What a nanobody needs to bind Mycoplasma ribosomal protein bS16

The target is the small ribosomal subunit protein bS16 from Mycoplasma: MVRIRLKKMGKKHYPIYRIVAMDARRSRDSAELGNLGFYIPRRDHFQLNVEMYQEFISKGAQPTKNLLSLIKAQVKLSHK

The starting binder is a nanobody of 124 residues: AVQLQASGGGFVQPGGSLRLSCAASGFPISTGLLGWFRQAPGKEREFVSYIMVSLDFIYYADSVKGRFTISRDNSKNTVYLQMNSLRAEDTATYYCAKNQYLTRIIPESDVSYWGQGTQVTVSS

Structure prediction before any mutation:
């Protein structure tokens, strides 16, 4: 099962999140299948590749609850 | 090839209504981030509304909230802009646009594809 999720990076006081598609099946060696974007809270910087997102969704990928909440928040903030 | 064909513009009195259409080809709108920009004479092109079709996420510029409604018909591969309670300041050329990226700010320079414009003129 492929998930689209936030992958936390960076430092405790400067977090960076990558938006990635990953195979979350039984394997302990999860493989990153694609990089769909990022979110940097300290810079208010957000980007999501809509075409890649939709491509993974069409193939049965499941976005996490946290990712959906982030997208909804960013869409509300993407205009003045 | 991606193509966007905007239509439905015209002349209308203040308080009137128009419905714009953006017929898309070369991709299914269900995979897209599509929207509308407008440009009045002597002004920069400005954001009006967009829709991320797969999530039904819809956003409007403050100047048009409550008056304009964006919608879609996946079977016709078409996005619509219903414009109600039109005002003189809504007079502009309206452009359909497709973006690859959803960002905090969608500047005109980040638009991936533009349709041809359709003229909306609101005058008494």
């Amino acid at each position: 099962m492929v998930r689209i999720r936030l992958k936390k990076m960076g430092k405790k006081h400067y977090p960076i999140y990558r938006i990635v598609a990953m195979d979350a099946r039984r394997s302990r060696d999860s493989a990153e299948l694609g990089n769909l974007g990022f979110y940097i809270p300290r810079r208010d910087h957000f980007q999501l590749n809509v075409e890649m997102y939709q491509e993974f969704i069409s193939k049965g990928a499941q976005p996490t609850k946290n990712l959906l909440s982030l997208i909804k928040a960013q869409v509300k903030l993407s205009h003045k | 090839a991606v193509q966007l064909q905007a239509s439905g513009g015209g002349f209308v009195q203040p308080g009137g209504s128009l419905r714009l259409s953006c017929a898309a080809s070369g991709f299914p709108i269900s995979t897209g981030l599509l929207g509308w920009f407008r440009q009045a004479p002597g002004k920069e092109r400005e954001f009006v509304s967009y829709i991320m079709v797969s999530l039904d996420f819809i956003y409007y510029a403050d100047s048009v909230k409550g008056r304009f409604t964006i919608s879609r018909d996946n079977s016709k591969n078409t996005v619509y802009l219903q414009m109600n309670s039109l005002r003189a300041e809504d007079t502009a050329t309206y452009y359909c646009a497709k973006n690859q990226y959803l960002t905090r700010i969608i500047p005109e320079s980040d638009v991936s594809y533009w349709g041809q414009g359709t003229q909306v003129t609101v005058s008494s």

The site combines a strand region of the target (D44 and F46 to N49), helical residues from V50 to Q54 and from L68 to S78, and the tail at H79 and K80. The binder's CDR3 runs along the strand, making backbone hydrogen bonds to target L48 and V50, while its CDR2 covers a largely hydrophobic patch formed by target V50, Y53, I71 and V75.

All structures and outcomes here are model predictions, and none comes from an experiment. Residues are numbered sequentially along each chain, without an antibody numbering scheme. Each round makes one or more replacements in the binder and is compared with the baseline, the best design so far.

Round 1. With S54->Q + K98->R, the modelled interface deteriorates. In the baseline, S54 of CDR2 hydrogen-bonds to target Q54, and K98 of CDR3 forms a salt bridge with target E51. Both new side chains could in principle make similar interactions, but they are larger and may not fit the same geometry. The variant cannot be placed reliably on the target, so its contacts are unknown, and neither replacement can be blamed alone.

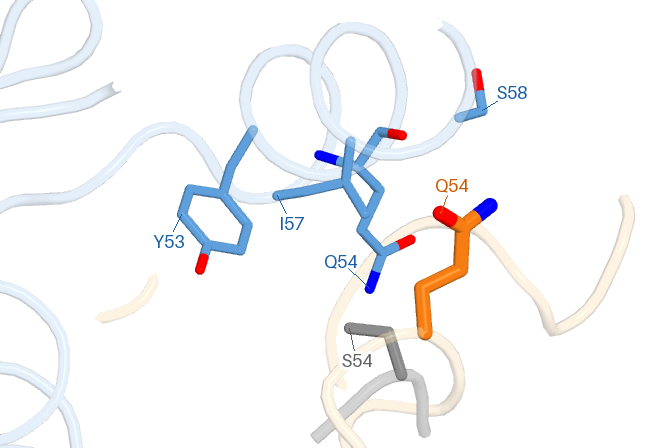
Binder S54->Q near target Y53, Q54, I57 and S58, with the old side chain in gray, the new one in orange and target residues in blue. These views use one predicted model apiece and draw its polar contacts as dashes; the description keeps to bonds found in a majority of the models.

Round 2. L102->V in CDR3 is predicted to be damaging. The leucine rests against target F46 and V75 while its backbone pairs with target L48. No dependable binding arrangement emerges for the valine variant. Valine is shorter and branches closer to the backbone, so it plausibly fails to reach the hydrophobic surface that leucine covers.

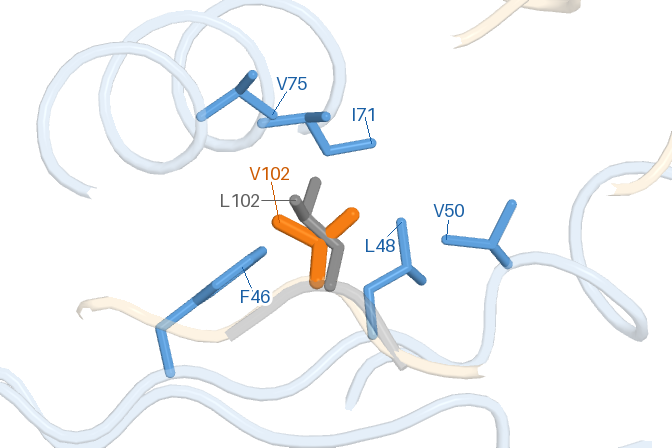
Binder L102->V among target F46, L48, V50, I71 and V75.

Round 3. Y101->F in CDR3 leaves the modelled interface essentially unchanged. Either ring lies against target Q47 and N49, which suggests that the tyrosine hydroxyl contributes little. With no gain from the replacement, the baseline keeps tyrosine.

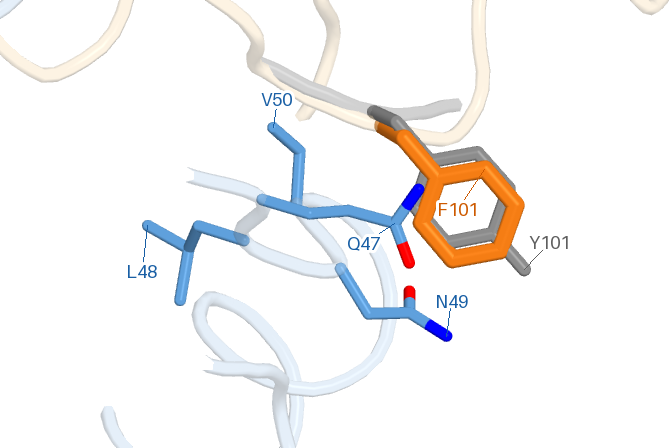
Binder Y101->F beside target Q47, L48, N49 and V50.

Round 4. F57->L in CDR2 is predicted to be advantageous and enters the baseline. Leucine meets target I71, K72 and V75, just as phenylalanine does, so the identity of the partners does not explain the gain. One possibility is that a smaller aliphatic side chain settles against this helix more easily than a rigid ring.

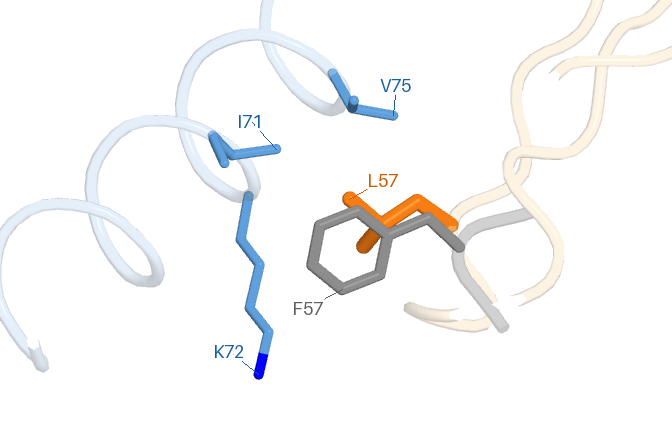
Binder F57->L facing target I71, K72 and V75.

Round 5. The modelled interface deteriorates sharply with S54->A + R104->L. In the baseline, binder S54 hydrogen-bonds to target Q54, while R104 of CDR3 bonds to the backbone of target D44 and lies against D44 and F46. Neither new side chain can form a hydrogen bond, a likely reason for the loss. The variant has no trustworthy placement to confirm this, and the share of each replacement is unknown.

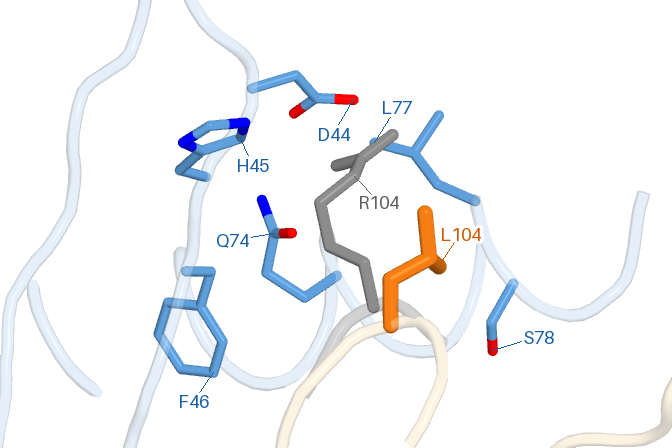
Binder R104->L near target D44, F46, Q74 and L77.

Round 6. L55->I + Q100->K is predicted to be damaging. In CDR2, L55 grazes target Y53, L68 and I71, whereas isoleucine brushes only I71. In CDR3, the new lysine keeps the backbone hydrogen bond that glutamine makes to target V50 and adds contact with target N49 and E51, though without a salt bridge. Added contact does not guarantee a better design, and either replacement could be responsible here.

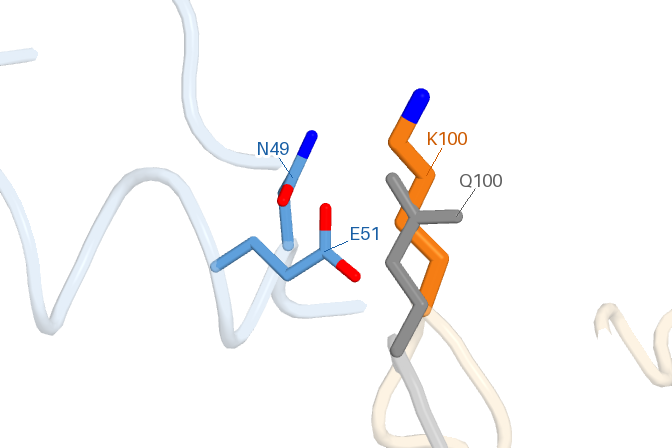
Binder Q100->K beside target N49 and E51.

Round 7. With N99->L in CDR3, the modelled interface improves, and the leucine is carried forward. Neither residue makes a lasting contact with the target, so the contacts offer no explanation. The effect may be indirect, perhaps through the shape or internal packing of the loop that presents binder residues 100 to 104.

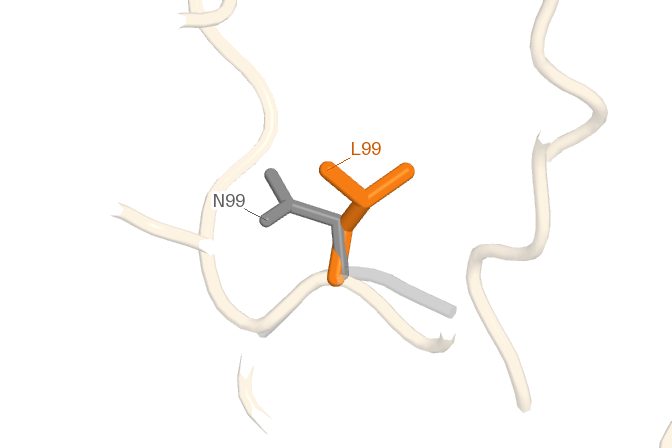
Binder N99->L, with no target residue near enough to be drawn.

Round 8. T31->D + L57->Y makes the modelled interface deteriorate. T31 of CDR1 rests on target Q54, while aspartate only skims target V50 and Q54. Tyrosine at binder position 57 keeps the leucine's contacts with target K72 and V75 and adds I71, but binder L55 loses its own contact with I71. The ring may displace its neighbor, or the new charge may be poorly placed; this pair cannot tell us which.

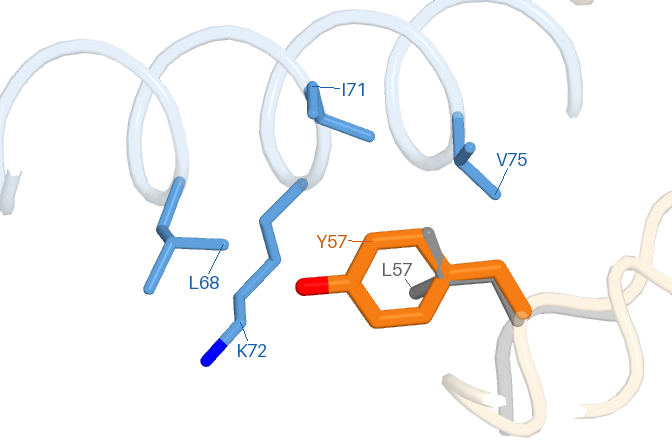
Binder L57->Y facing target L68, I71, K72 and V75.

Round 9. R104->K is predicted to be tolerated, with no gain, so arginine stays. In this baseline the arginine lies against target D44 and L77. Lysine forms a salt bridge with target D44 instead, and binder Y50 gains contact with target V75. Either long, positively charged side chain appears to suit this acidic edge of the site.

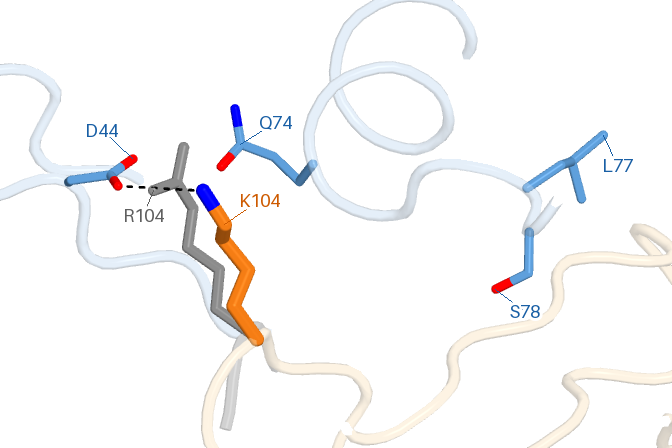
Binder R104->K near target D44, Q74, L77 and S78.

Round 10. The replacement L57->Q is predicted to be damaging. Leucine touches target K72 and V75, whereas glutamine shifts to I71 and K72 and gives up V75. The two side chains are broadly similar in size, so the likely problem is polarity: an amide is a poor partner for the hydrocarbon surface of this helix.

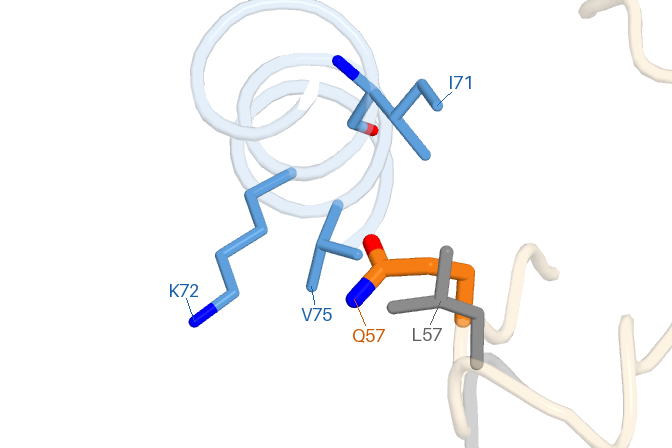
Binder L57->Q beside target I71, K72 and V75.

Round 11. M52->W + I105->R improves the modelled interface, and both replacements join the baseline. M52 of CDR2 contacts target V50 and Y53; tryptophan keeps these and extends to target L48 and I71. Position 105 of CDR3 has no persistent target contact before or after. Elsewhere, binder Q100 and S112 engage target E51, while binder T31, L55 and L102 lose packing against target Q54, I71 and L48, respectively. Broader coverage of the hydrophobic patch by the indole ring is an attractive explanation, although the tryptophan is not tested alone.

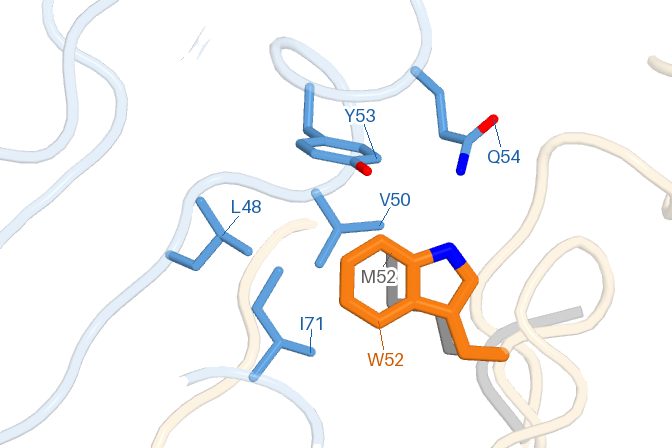
Binder M52->W among target L48, V50, Y53 and I71.

Round 12. L57->F restores the starting residue, and the modelled interface deteriorates severely. Phenylalanine retains the contacts with target K72 and V75 and adds I71. The preference for leucine agrees with round 4, but the gap is now larger. Since binder W52 also reaches target I71, the two rings may crowd each other, an example of how the cost of a replacement can depend on its surroundings.

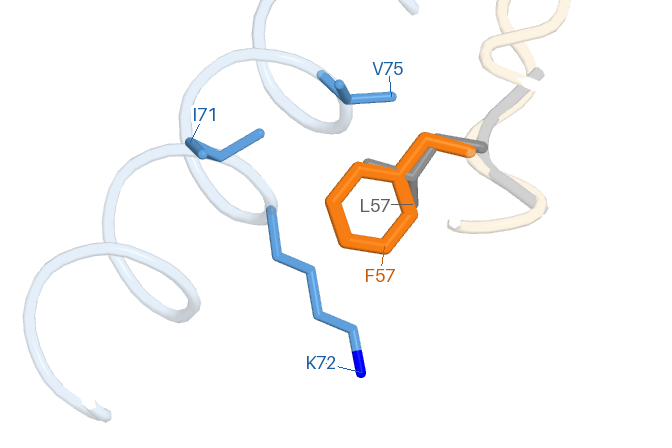
Binder L57->F facing target I71, K72 and V75.

Round 13. S54->A + R104->I is predicted to be damaging. Alanine loses the serine's hydrogen bond to target Q54 and hardly reaches that residue. Isoleucine lies against target D44, H45 and F46, giving up the arginine's salt bridge to D44 and its contact with target L77. Binder Y59 and S112 also lose hydrogen bonds, while T31 and L102 gain packing. Nonpolar contact seems a poor substitute for these polar interactions, but as in round 5 the two positions change together.

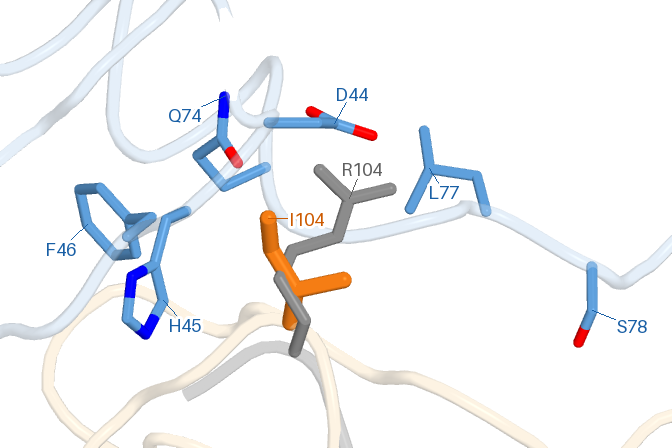
Binder R104->I near target D44, H45, F46 and L77.

Round 14. P107->S + S112->H, both in CDR3, is predicted to be advantageous, and the pair is carried forward. Histidine keeps the serine's hydrogen bond to target E51 and also rests against that residue. Binder position 107 makes no stable target contact in either form. In addition, binder Y59 gains contact with target V75, and binder R104 bonds to the backbone of target L77. The benefit could come from the histidine, from a loop freed of proline's constraint, or from both.

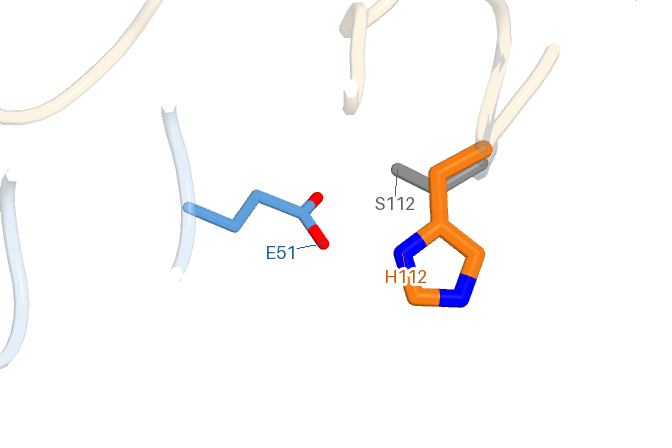
Binder S112->H beside target E51.

Round 15. With Y101->I, the modelled interface holds steady, and the baseline retains tyrosine. Isoleucine covers the same target residues, Q47 and N49. Binder Q100 and R104 gain hydrogen bonds to target E51 and Q74, respectively, while binder Y59 loses target V75. Together with round 3, this suggests that position 101 needs neither a hydroxyl nor an aromatic ring.

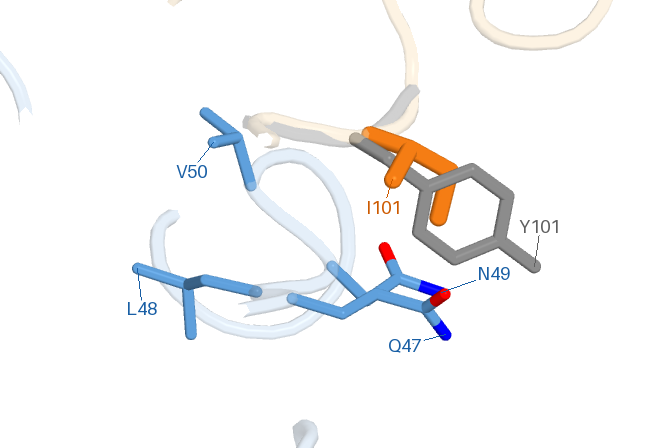
Binder Y101->I alongside target Q47, L48, N49 and V50.

Round 16. R105->E is predicted to be tolerated but brings no advantage and is not kept. Arginine only brushes target K80, and glutamate has no lasting target partner. Nearby, binder R104 trades its hydrogen bond to the backbone of target L77 for one to target Q74. That a charge reversal matters so little suggests position 105 lies outside the working interface.

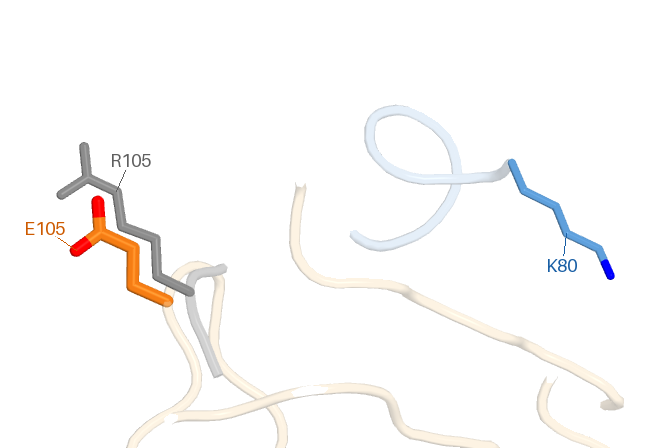
Binder R105->E near target K80.

Round 17. Y59->L + K98->E leaves the modelled interface about level, and the baseline stands. Y59 of CDR2 contacts target V75, S78 and H79 and bonds to the H79 backbone; leucine keeps only S78. At binder position 98, a salt bridge to target E51 gives way to two negative charges side by side. Both changes look costly, so the contacts do not readily explain the outcome. New contacts from binder T31, L102 and R104 to target Q54, V75 and Q74, respectively, may compensate, or the lost interactions may be worth little.

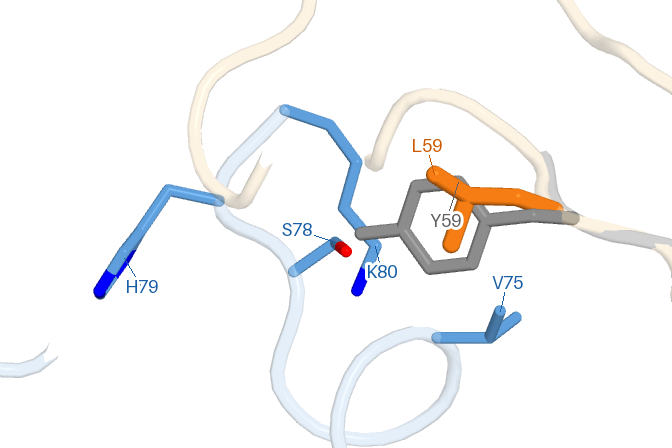
Binder Y59->L near target V75, S78, H79 and K80.

Round 18. L57->Q + T103->M is predicted to be strongly damaging. Glutamine keeps target V75 but loses K72, while methionine in CDR3 touches target Q47 as threonine does. Despite some new packing elsewhere, binder Q100 loses contact with target E51, and binder H112 and R104 lose their hydrogen bonds to target E51 and L77. Glutamine is already unfavorable alone in round 10. The larger loss here could reflect the methionine or the changed baseline.

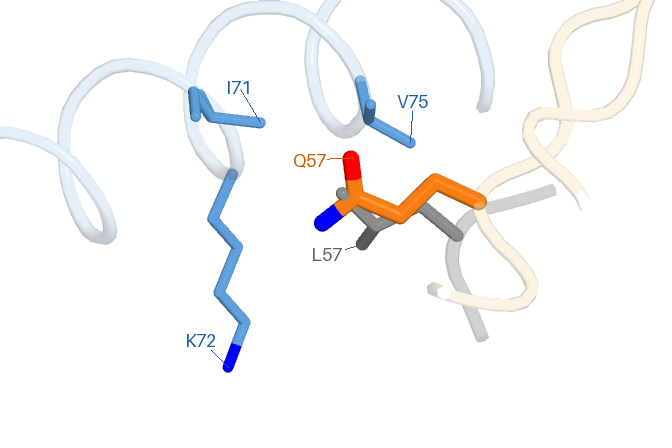
Binder L57->Q facing target I71, K72 and V75.

Round 19. With T31->I + L57->D, the modelled interface deteriorates. Binder position 31 only grazes target Q54 with either side chain. Aspartate keeps the leucine's contacts with target K72 and V75 and even forms a salt bridge with K72. The cost of stripping water from a carboxylate beside target V75 may outweigh that bridge, although a contribution from the isoleucine cannot be excluded.

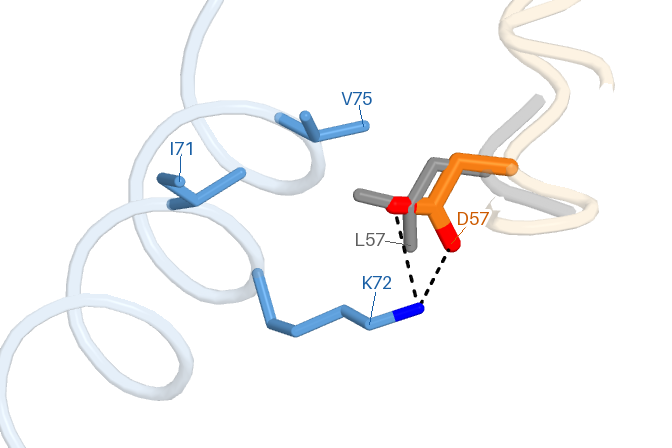
Binder L57->D beside target I71, K72 and V75.

The best design overall is the baseline set in round 14. It carries F57->L + N99->L + M52->W + I105->R + P107->S + S112->H, and its interface is modelled with confidence and predicted to be far better than that of the start.

Its sequence is: AVQLQASGGGFVQPGGSLRLSCAASGFPISTGLLGWFRQAPGKEREFVSYIWVSLDLIYYADSVKGRFTISRDNSKNTVYLQMNSLRAEDTATYYCAKLQYLTRRISESDVHYWGQGTQVTVSS

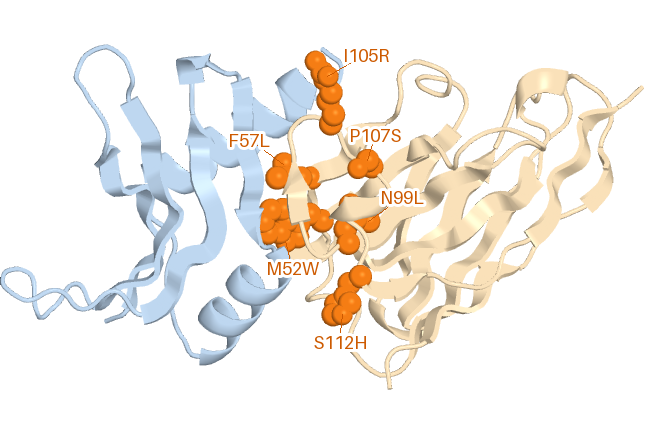
The whole final complex, with the target in pale blue, the binder in pale orange and the side chains that differ from the start as orange spheres.

Against this target, the predictions favor a CDR2 that covers the hydrophobic patch with carefully sized side chains. Tryptophan at binder position 52, introduced together with R105, spans target L48, V50, Y53 and I71. The clearest preference is for leucine at binder position 57, against target K72 and V75: every variant with an aromatic, polar or charged residue there fares worse.

Along the target strand, the predictions favor a CDR3 that pairs its backbone with target L48 and V50 and keeps leucine, rather than the shorter valine, at position 102 against target F46. Around this core, the favored side chains are polar: serine at binder position 54 for target Q54, arginine or lysine at 104 for target D44, and histidine at 112 for target E51. The evidence for these comes mostly from paired replacements. Leucine is also favored at binder position 99, despite having no steady contact with the target.

Binder positions 101 and 105 accept the alternatives tried, as do 59 and 98 when changed together. The predictions argue against putting a ring or a polar group at 57, shortening 102, and making 54 and 104 nonpolar together. They also caution against judging a replacement by an added contact or salt bridge alone.